# Tuning a nanobody against a Williamsia acetyltransferase

The target is a GNAT-family acetyltransferase from Williamsia, possibly a single domain of the protein: MPSAHGVVNPVSPRPSGHGPTTPNARVWVAHTPDQAVGMVCLTEYTRMPSPRTSAAGSWGYLGHLYVRPEYRGVGIGARLVDCLLHNAEVRGYRKVILSPSELSMPLYSRHGFTRDNDVMVRRL

The starting binder is a 122-residue nanobody: QVQLQESGGGLVQAGGSLRLSCAVSGSSIIILDTDWYRQAPGKQRELVASLETGGGPNYADSVKGRFTITRDNAKNTVYLQMNSLKPEDTAVYYCHAEVLYRGSGLRLYEYWGQGTQVTVSS

Predicted starting complex, target first:
């Protein structure tokens, strides 16, 4: 079934969290014509400017990257990450951070993430 | 809950060295930026050194070249190596960390240690 292997329909999410305890988040979903097959989430954090830190500005956390097992290995995860990183770049984020699994590290490394302690980071 | 425990402070002669330690404990956490601040009597607390996730260390001008911030991932411990100490470095030193909890909505939390006294005699 060709559409099941090569179709990725990224969707720009609306932020779902507006309460004091819920940060802003954006979700991309990969689809076949019949069903959702993968997703990824970008959560925004903002650090206020400080005279003594270069860390001020917005940064993102990449979470909830998932591709159904039967659709893995055909580039859907990579495309989801591409969509997320493009959005982060357009919004001017300083970096994107994630907490990898062992299996996910090669995917993230190919997207310019590097290890920093318990996380991987891509500066933008 | 997350706790930051400082150690390594004390009395030292000018020109001497000390290494401060800050052990970060807690379950299911991701430790991000870590910092050292200090507060001398009658003064406001000031940032001394910062270790940014994905970036390099940053230092206050007054300590550049003398202090070094590092982190040991295996021990979840942040260090401040303080060399060529001056009486002006006398203060209570506090560690500070930004933390995310795994699986709890990714809220960003900040934690402070109780402080450790550093006294530099002339």
């Amino acid at each position: 079934m060709p559409s099941a292997h090569g179709v990725v329909n990224p969707v720009s999410p609306r932020p779902s969290g507006h309460g004091p305890t819920t940060p802003n988040a954006r979700v991309w979903v990969a689809h076949t014509p019949d069903q959702a097959v993968g997703m990824v989430c970008l959560t925004e954090y903002t650090r206020m400017p400080s005279p003594r830190t270069s860390a001020a500005g917005s940064w993102g956390y990449l979470g909830h990257l998932y591709v159904r097992p039967e659709y893995r290995g055909v580039g859907i995860g990579a495309r989801l990450v591409d969509c997320l990183l493009h959005n982060a770049e357009v919004r001017g984020y300083r970096k994107v951070i994630l907490s990898p699994s062992e299996l996910s590290m090669p995917l993230y490394s190919r997207h310019g993430f590097t290890r920093d302690n318990d996380v991987m980071v891509r500066r933008l | 809950q997350v706790q930051l425990q400082e150690s390594g402070g004390g009395l030292v002669q000018a020109g001497g060295s000390l290494r401060l330690s800050c052990a970060v404990s807690g379950s299911s956490i991701i430790i991000l930026d870590t910092d050292w601040y200090r507060q001398a009597p009658g003064k406001q607390r000031e940032l001394v050194a910062s270790l940014e996730t994905g970036g390099g260390p940053n230092y206050a001008d007054s300590v550049k070249g003398r202090f070094t911030i590092t982190r040991d991932n295996a021990k979840n411990t942040v260090y401040l190596q303080m060399n060529s100490l001056k009486p002006e470095d006398t203060a209570v030193y506090y560690c500070h960390a930004e933390v995310l909890y795994r699986g709890s909505g990714l809220r960003l939390y900040e934690y402070w240690g109780q402080g450790t006294q550093v006294t530099v005699s002339s």

Numbering runs sequentially along each chain rather than following an antibody scheme. None of these binders has been made or assayed; every structure and outcome is computed.

The site spans several strands and loops. The target offers aromatic surface (Tyr45, Trp59, Tyr61), positive charges (Arg47, Arg94, Lys95, Arg123), and a stretch running through Asp116, Asn117 and Asp118. Each trial is compared with the incumbent, the best design so far.

## Trial 1: I30T, E52L, E110D

What does one change in each CDR do?

Result: The variant ranks lower and is dropped. Binder Glu52 forms salt bridges with target Arg94, Lys95 and Arg123, whereas leucine only packs against Arg123. The binder's new Thr30 reaches target Asn117, and its Asp110 pairs with target Arg47. The pose shifts, costing contacts with target Trp59 and Ile97, which may explain the decline.

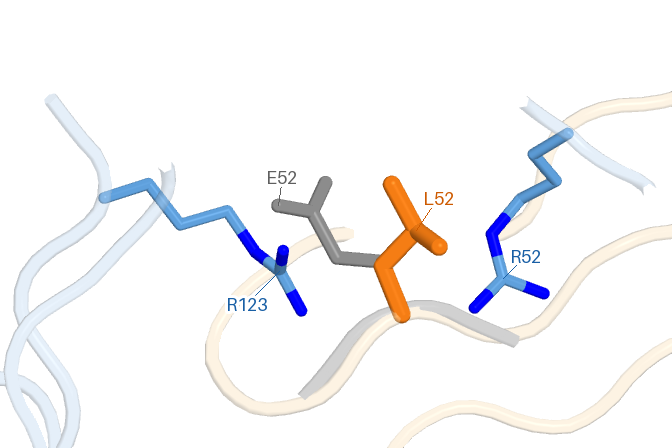
E52L near target Arg52 and Arg123, with the old binder laid onto the new pose; close-ups show old side chains in gray, new ones in orange and target residues in blue. The close-ups each come from a single predicted structure, whose polar contacts are dashed; only those that persist from model to model count as bonds in the text.

## Trial 2: E52L, L108A, E110D

What if E52L and E110D come with a smaller CDR3 side chain instead?

Result: These changes are expected to enhance affinity, and all are kept. Binder Ala108 packs against target Tyr45 and Trp59, as leucine did. Binder Asp110, replacing an idle glutamate, rests on target Arg47 and hydrogen-bonds to the Met48 backbone. In the shifted pose, binder Asp33 gains a salt bridge to target Arg123, and binder Asp35 one to target Arg47. Alanine may let the binder settle differently, but no trial isolates it.

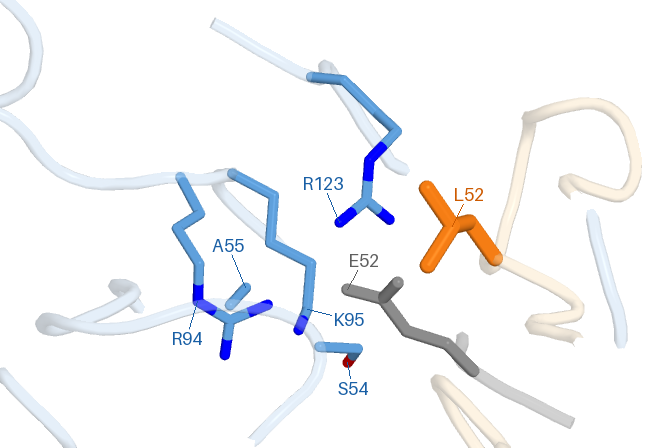
E52L with target Arg94, Lys95 and Arg123.

## Trial 3: I31L, R102F

How does a leucine in CDR1 fare alongside a phenylalanine in CDR3?

Result: The design ranks far lower, and its binding mode becomes uncertain. In the incumbent, binder Ile31 makes a backbone hydrogen bond to target Asn117, while binder Arg102 only grazes target Asp118. These modest contacts do not explain so large a loss.

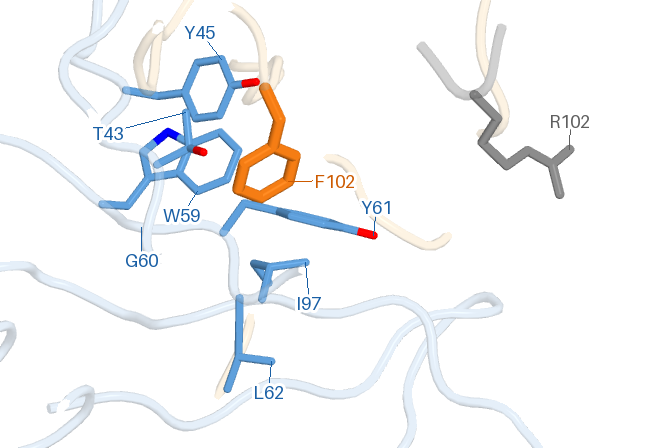
R102F laid onto the earlier design's pose, near target Tyr45, Trp59 and Tyr61.

## Trial 4: I30Q, D110W

What about glutamine in CDR1 and tryptophan in CDR3?

Result: A large reduction in affinity is expected. Binder Gln30 keeps isoleucine's contact with target Val119 but not with Asn117. Binder Trp110 still lies against target Arg47 but lacks aspartate's hydrogen bond to the Met48 backbone. Binder Glu98 also loses its salt bridge to that arginine, so weaker polar pairing is a plausible cause.

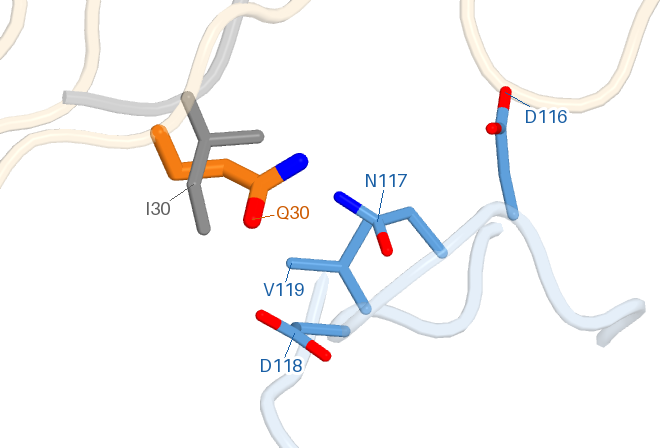
I30Q beside target Asn117, Asp118 and Val119.

## Trial 5: S50R

What happens when a CDR2 serine becomes arginine?

Result: This change ranks much lower, with no reliable pose. Binder Ser50 has no lasting target contact to lose, which suggests that arginine's bulk or charge is the trouble at this already positive site.

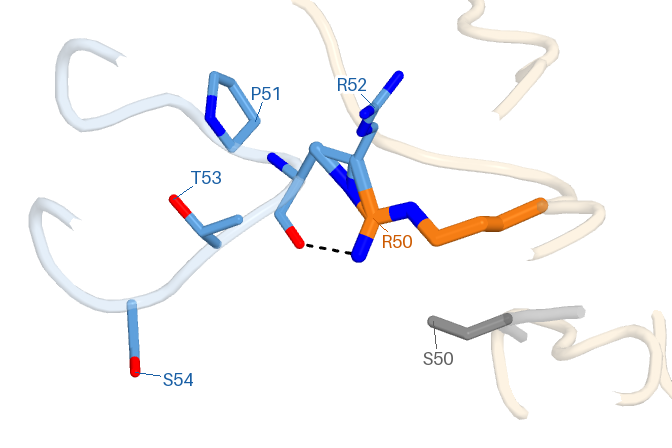
S50R near target Pro51, Arg52 and Thr53.

## Trial 6: I30T

How does the CDR1 threonine do on its own?

Result: It is expected to enhance affinity and joins the incumbent. Binder Ile30 packs against target Asn117 and Val119; threonine keeps the Asn117 contact and adds a hydrogen bond to Asp118. A small hydroxyl-bearing side chain seems to suit this polar loop, although the same change belonged to a lower-ranked combination in trial 1.

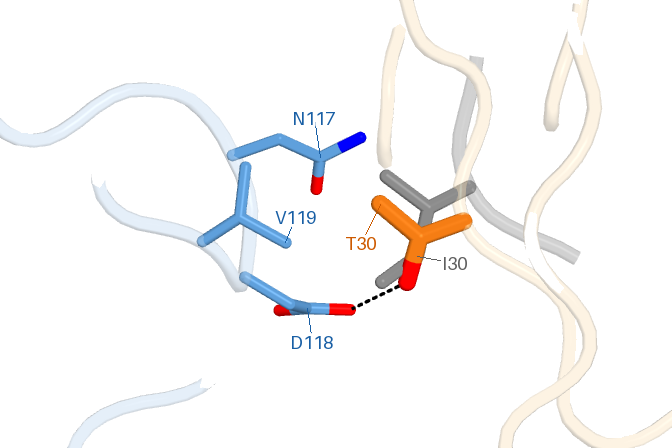
I30T with target Asn117, Asp118 and Val119.

## Trial 7: P57T, Y109D

What comes of replacing a CDR2 proline and a CDR3 tyrosine?

Result: The pair ranks higher and is carried forward. Neither position holds a steady target contact before or after. Elsewhere, binder Thr53 regains packing against target Ile97, while binder Thr30 and Asn73 lose interactions with target Asn117. The benefit may be indirect, through loop shape or overall charge; the contacts do not settle it.

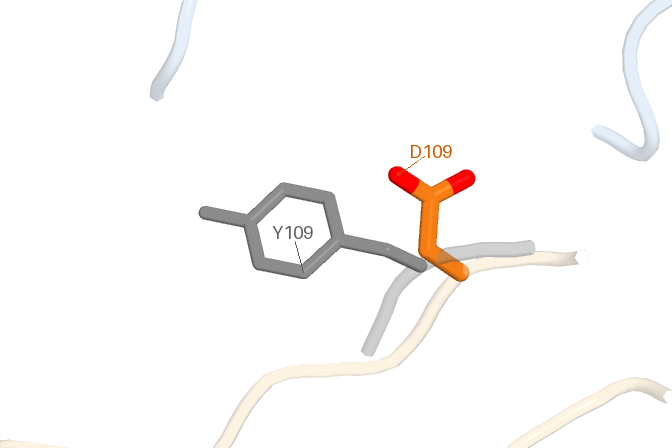
Y109D, with no target residue close enough to draw.

## Trial 8: D35Y, L52Q, G54K

How do tyrosine in CDR1 and glutamine and lysine in CDR2 work together?

Result: Expected affinity falls sharply, and no dependable pose emerges. In the incumbent, binder Asp35 pairs with target Arg47, binder Leu52 packs against target Arg123, and the backbone of binder Gly54 hydrogen-bonds to target Asp116. Losing the acid or crowding the glycine's place could each be responsible.

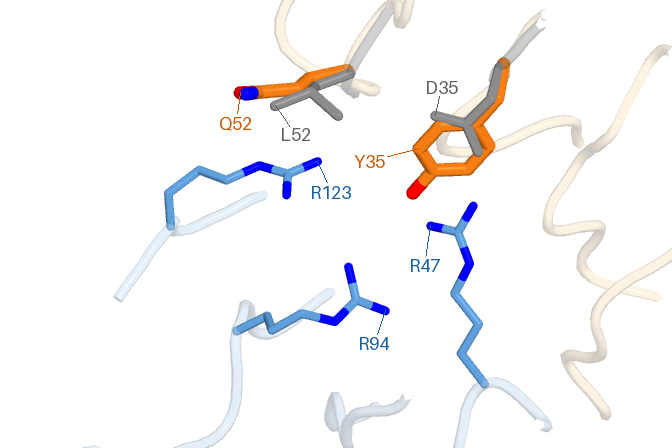
L52Q and D35Y laid onto the earlier design's pose, with target Arg47, Arg94 and Arg123.

## Trial 9: G54R, A108I

What if small residues in CDR2 and CDR3 both grow?

Result: The variant ranks far lower and cannot be placed with confidence. Arginine may crowd the backbone contact between binder Gly54 and target Asp116. Branched isoleucine may fit target Tyr45 and Trp59 less well than binder Ala108, though the starting design accommodates leucine there.

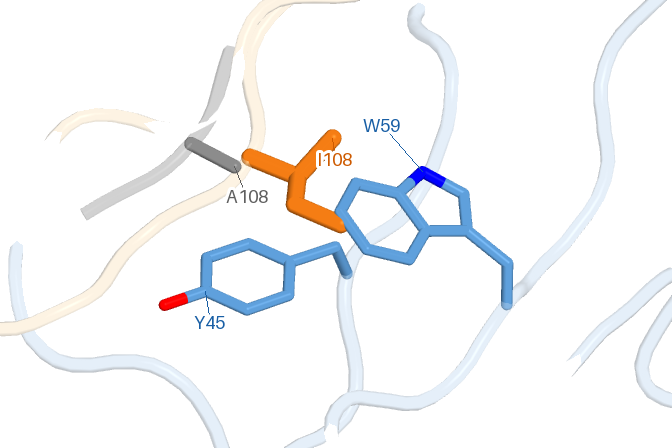
A108I laid onto the earlier design's pose, against target Tyr45 and Trp59.

## Trial 10: G54F, L106K

What about an aromatic ring in CDR2 with a lysine in CDR3?

Result: The pair is expected to reduce affinity greatly, leaving the pose unresolved. Lysine puts a charge where binder Leu106 packs against target Tyr61. Binder Gly54 has now given way to basic and aromatic residues with the same outcome, suggesting limited room, though it never changes alone.

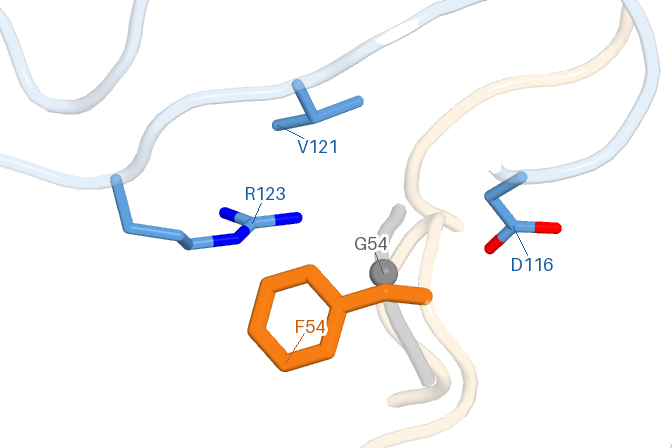
G54F near target Asp116, Val121 and Arg123.

## Trial 11: R107K

Does exchanging one basic CDR3 residue for another matter?

Result: The ranking is essentially unchanged, so the incumbent stays. Binder Arg107 only brushes target Thr21, Thr22 and Tyr45, and lysine only brushes Tyr45. A charge-preserving swap at the rim probably has little to disturb.

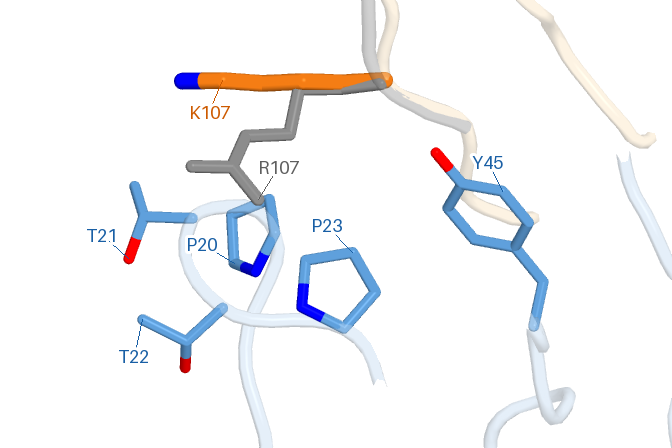
R107K near target Thr21, Thr22 and Tyr45.

## Trial 12: T53N, L100F, L106S

How does asparagine in CDR2 combine with phenylalanine and serine in CDR3?

Result: The combination ranks much lower. Binder Asn53 hydrogen-bonds to target Asp116 but gives up threonine's packing against Ile97. Binder Phe100 extends leucine's contact with target Tyr61 to Ile97 and Val119, while binder Ser106 trades packing on that tyrosine for a backbone hydrogen bond to target Tyr45. Binder Arg102 also loses its hydrogen bond to target Ser99. The additions apparently fail to offset the losses.

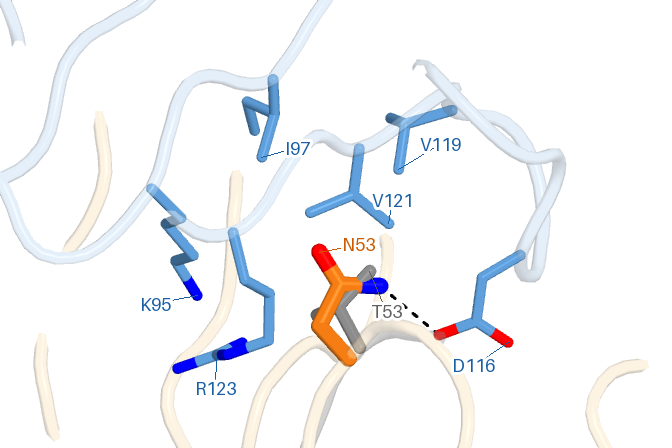
T53N among target Ile97, Asp116, Val121 and Arg123.

## Trial 13: T30P, D35T, L106Y

What do proline and threonine in CDR1 do alongside tyrosine in CDR3?

Result: A steep drop in affinity is expected, with no trustworthy pose. Proline lacks the hydroxyl of binder Thr30, which hydrogen-bonds to target Asp118. Threonine cannot replace the salt bridge from binder Asp35 to target Arg47. Tyrosine also enlarges the binder side chain facing target Tyr61.

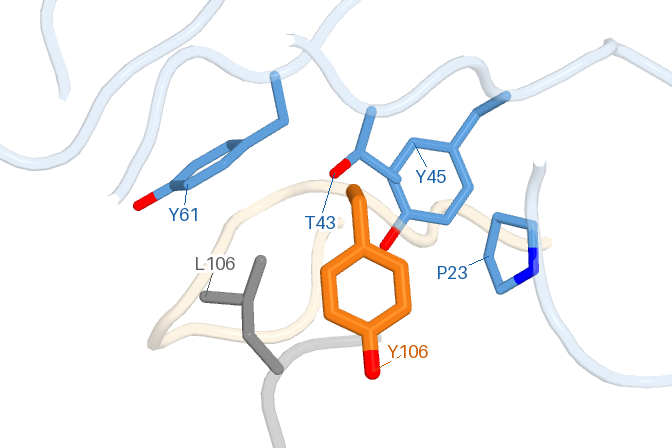
L106Y laid onto the earlier design's pose, near target Tyr45 and Tyr61.

## Trial 14: H96Y, L106Y

What if L106Y is paired with another CDR3 tyrosine?

Result: The variant ranks about level with the incumbent, which stays. Binder Tyr96 keeps histidine's packing against target Arg47 without its hydrogen bond. Binder Tyr106 holds on to target Tyr61 and reaches Ser99, which loses its hydrogen bond to binder Arg102. Since this tyrosine is tolerated here, the CDR1 changes are the likelier culprits in trial 13.

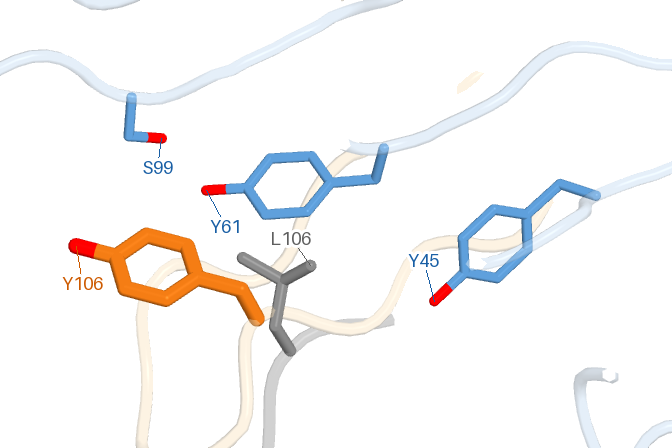
L106Y with target Tyr45, Tyr61 and Ser99.

## Trial 15: L32T, D110S

How do small hydroxyl side chains fare in CDR1 and CDR3?

Result: They are expected to reduce affinity and are not kept. Binder Thr32 retains leucine's contact with target Ile97 but loses Trp59. Binder Ser110 barely reaches target Arg47 and lacks aspartate's bond to the Met48 backbone. Renewed contacts with target Asn117 do not appear to compensate.

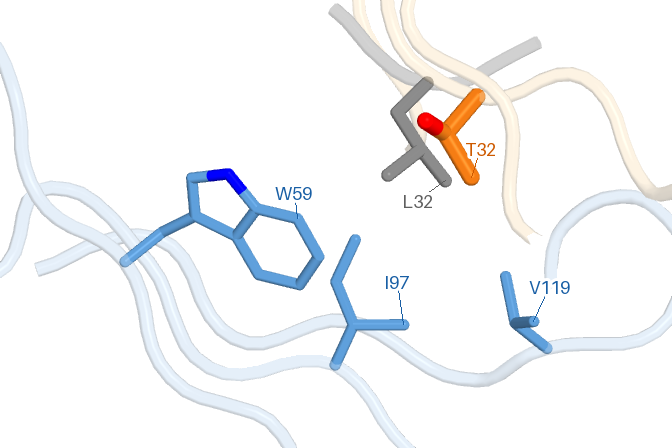
L32T with target Trp59, Ile97 and Val119.

## The final design

The best design comes from trial 7 and carries I30T, E52L, P57T, L108A, Y109D and E110D. It ranks far higher than the start, with a confidently predicted interface.

Its sequence is: QVQLQESGGGLVQAGGSLRLSCAVSGSSITILDTDWYRQAPGKQRELVASLLTGGGTNYADSVKGRFTITRDNAKNTVYLQMNSLKPEDTAVYYCHAEVLYRGSGLRADDYWGQGTQVTVSS

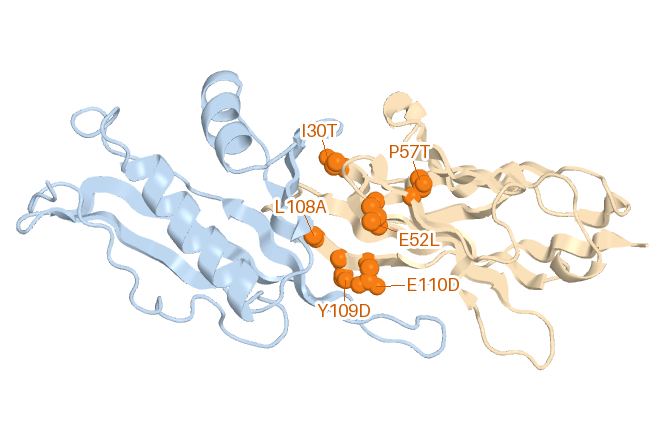
The whole final complex, with the target in pale blue, the binder in pale orange and side chains that differ from the start as orange spheres.

## What this target wants

The predictions favor acids facing the target's positive patch. Binder Asp33, Asp35 and Glu98 together engage target Arg47, Arg94, Lys95 and Arg123, while binder Asp110 bonds to the target's Met48 backbone.

They also favor nonpolar packing nearby: binder Leu32 and Ala108 against target Trp59, binder Leu100 and Leu106 against target Tyr61, and binder Leu52 against target Arg123. Tyrosine appears acceptable at binder position 106. Threonine suits binder position 30, beside target Asp118, and position 53, against target Ile97.

The clearest thing to avoid is arginine at binder position 50. Replacing binder Gly54 with a large residue, or removing binder Asp35 or Asp110, also goes with lower predicted affinity, though always alongside other changes.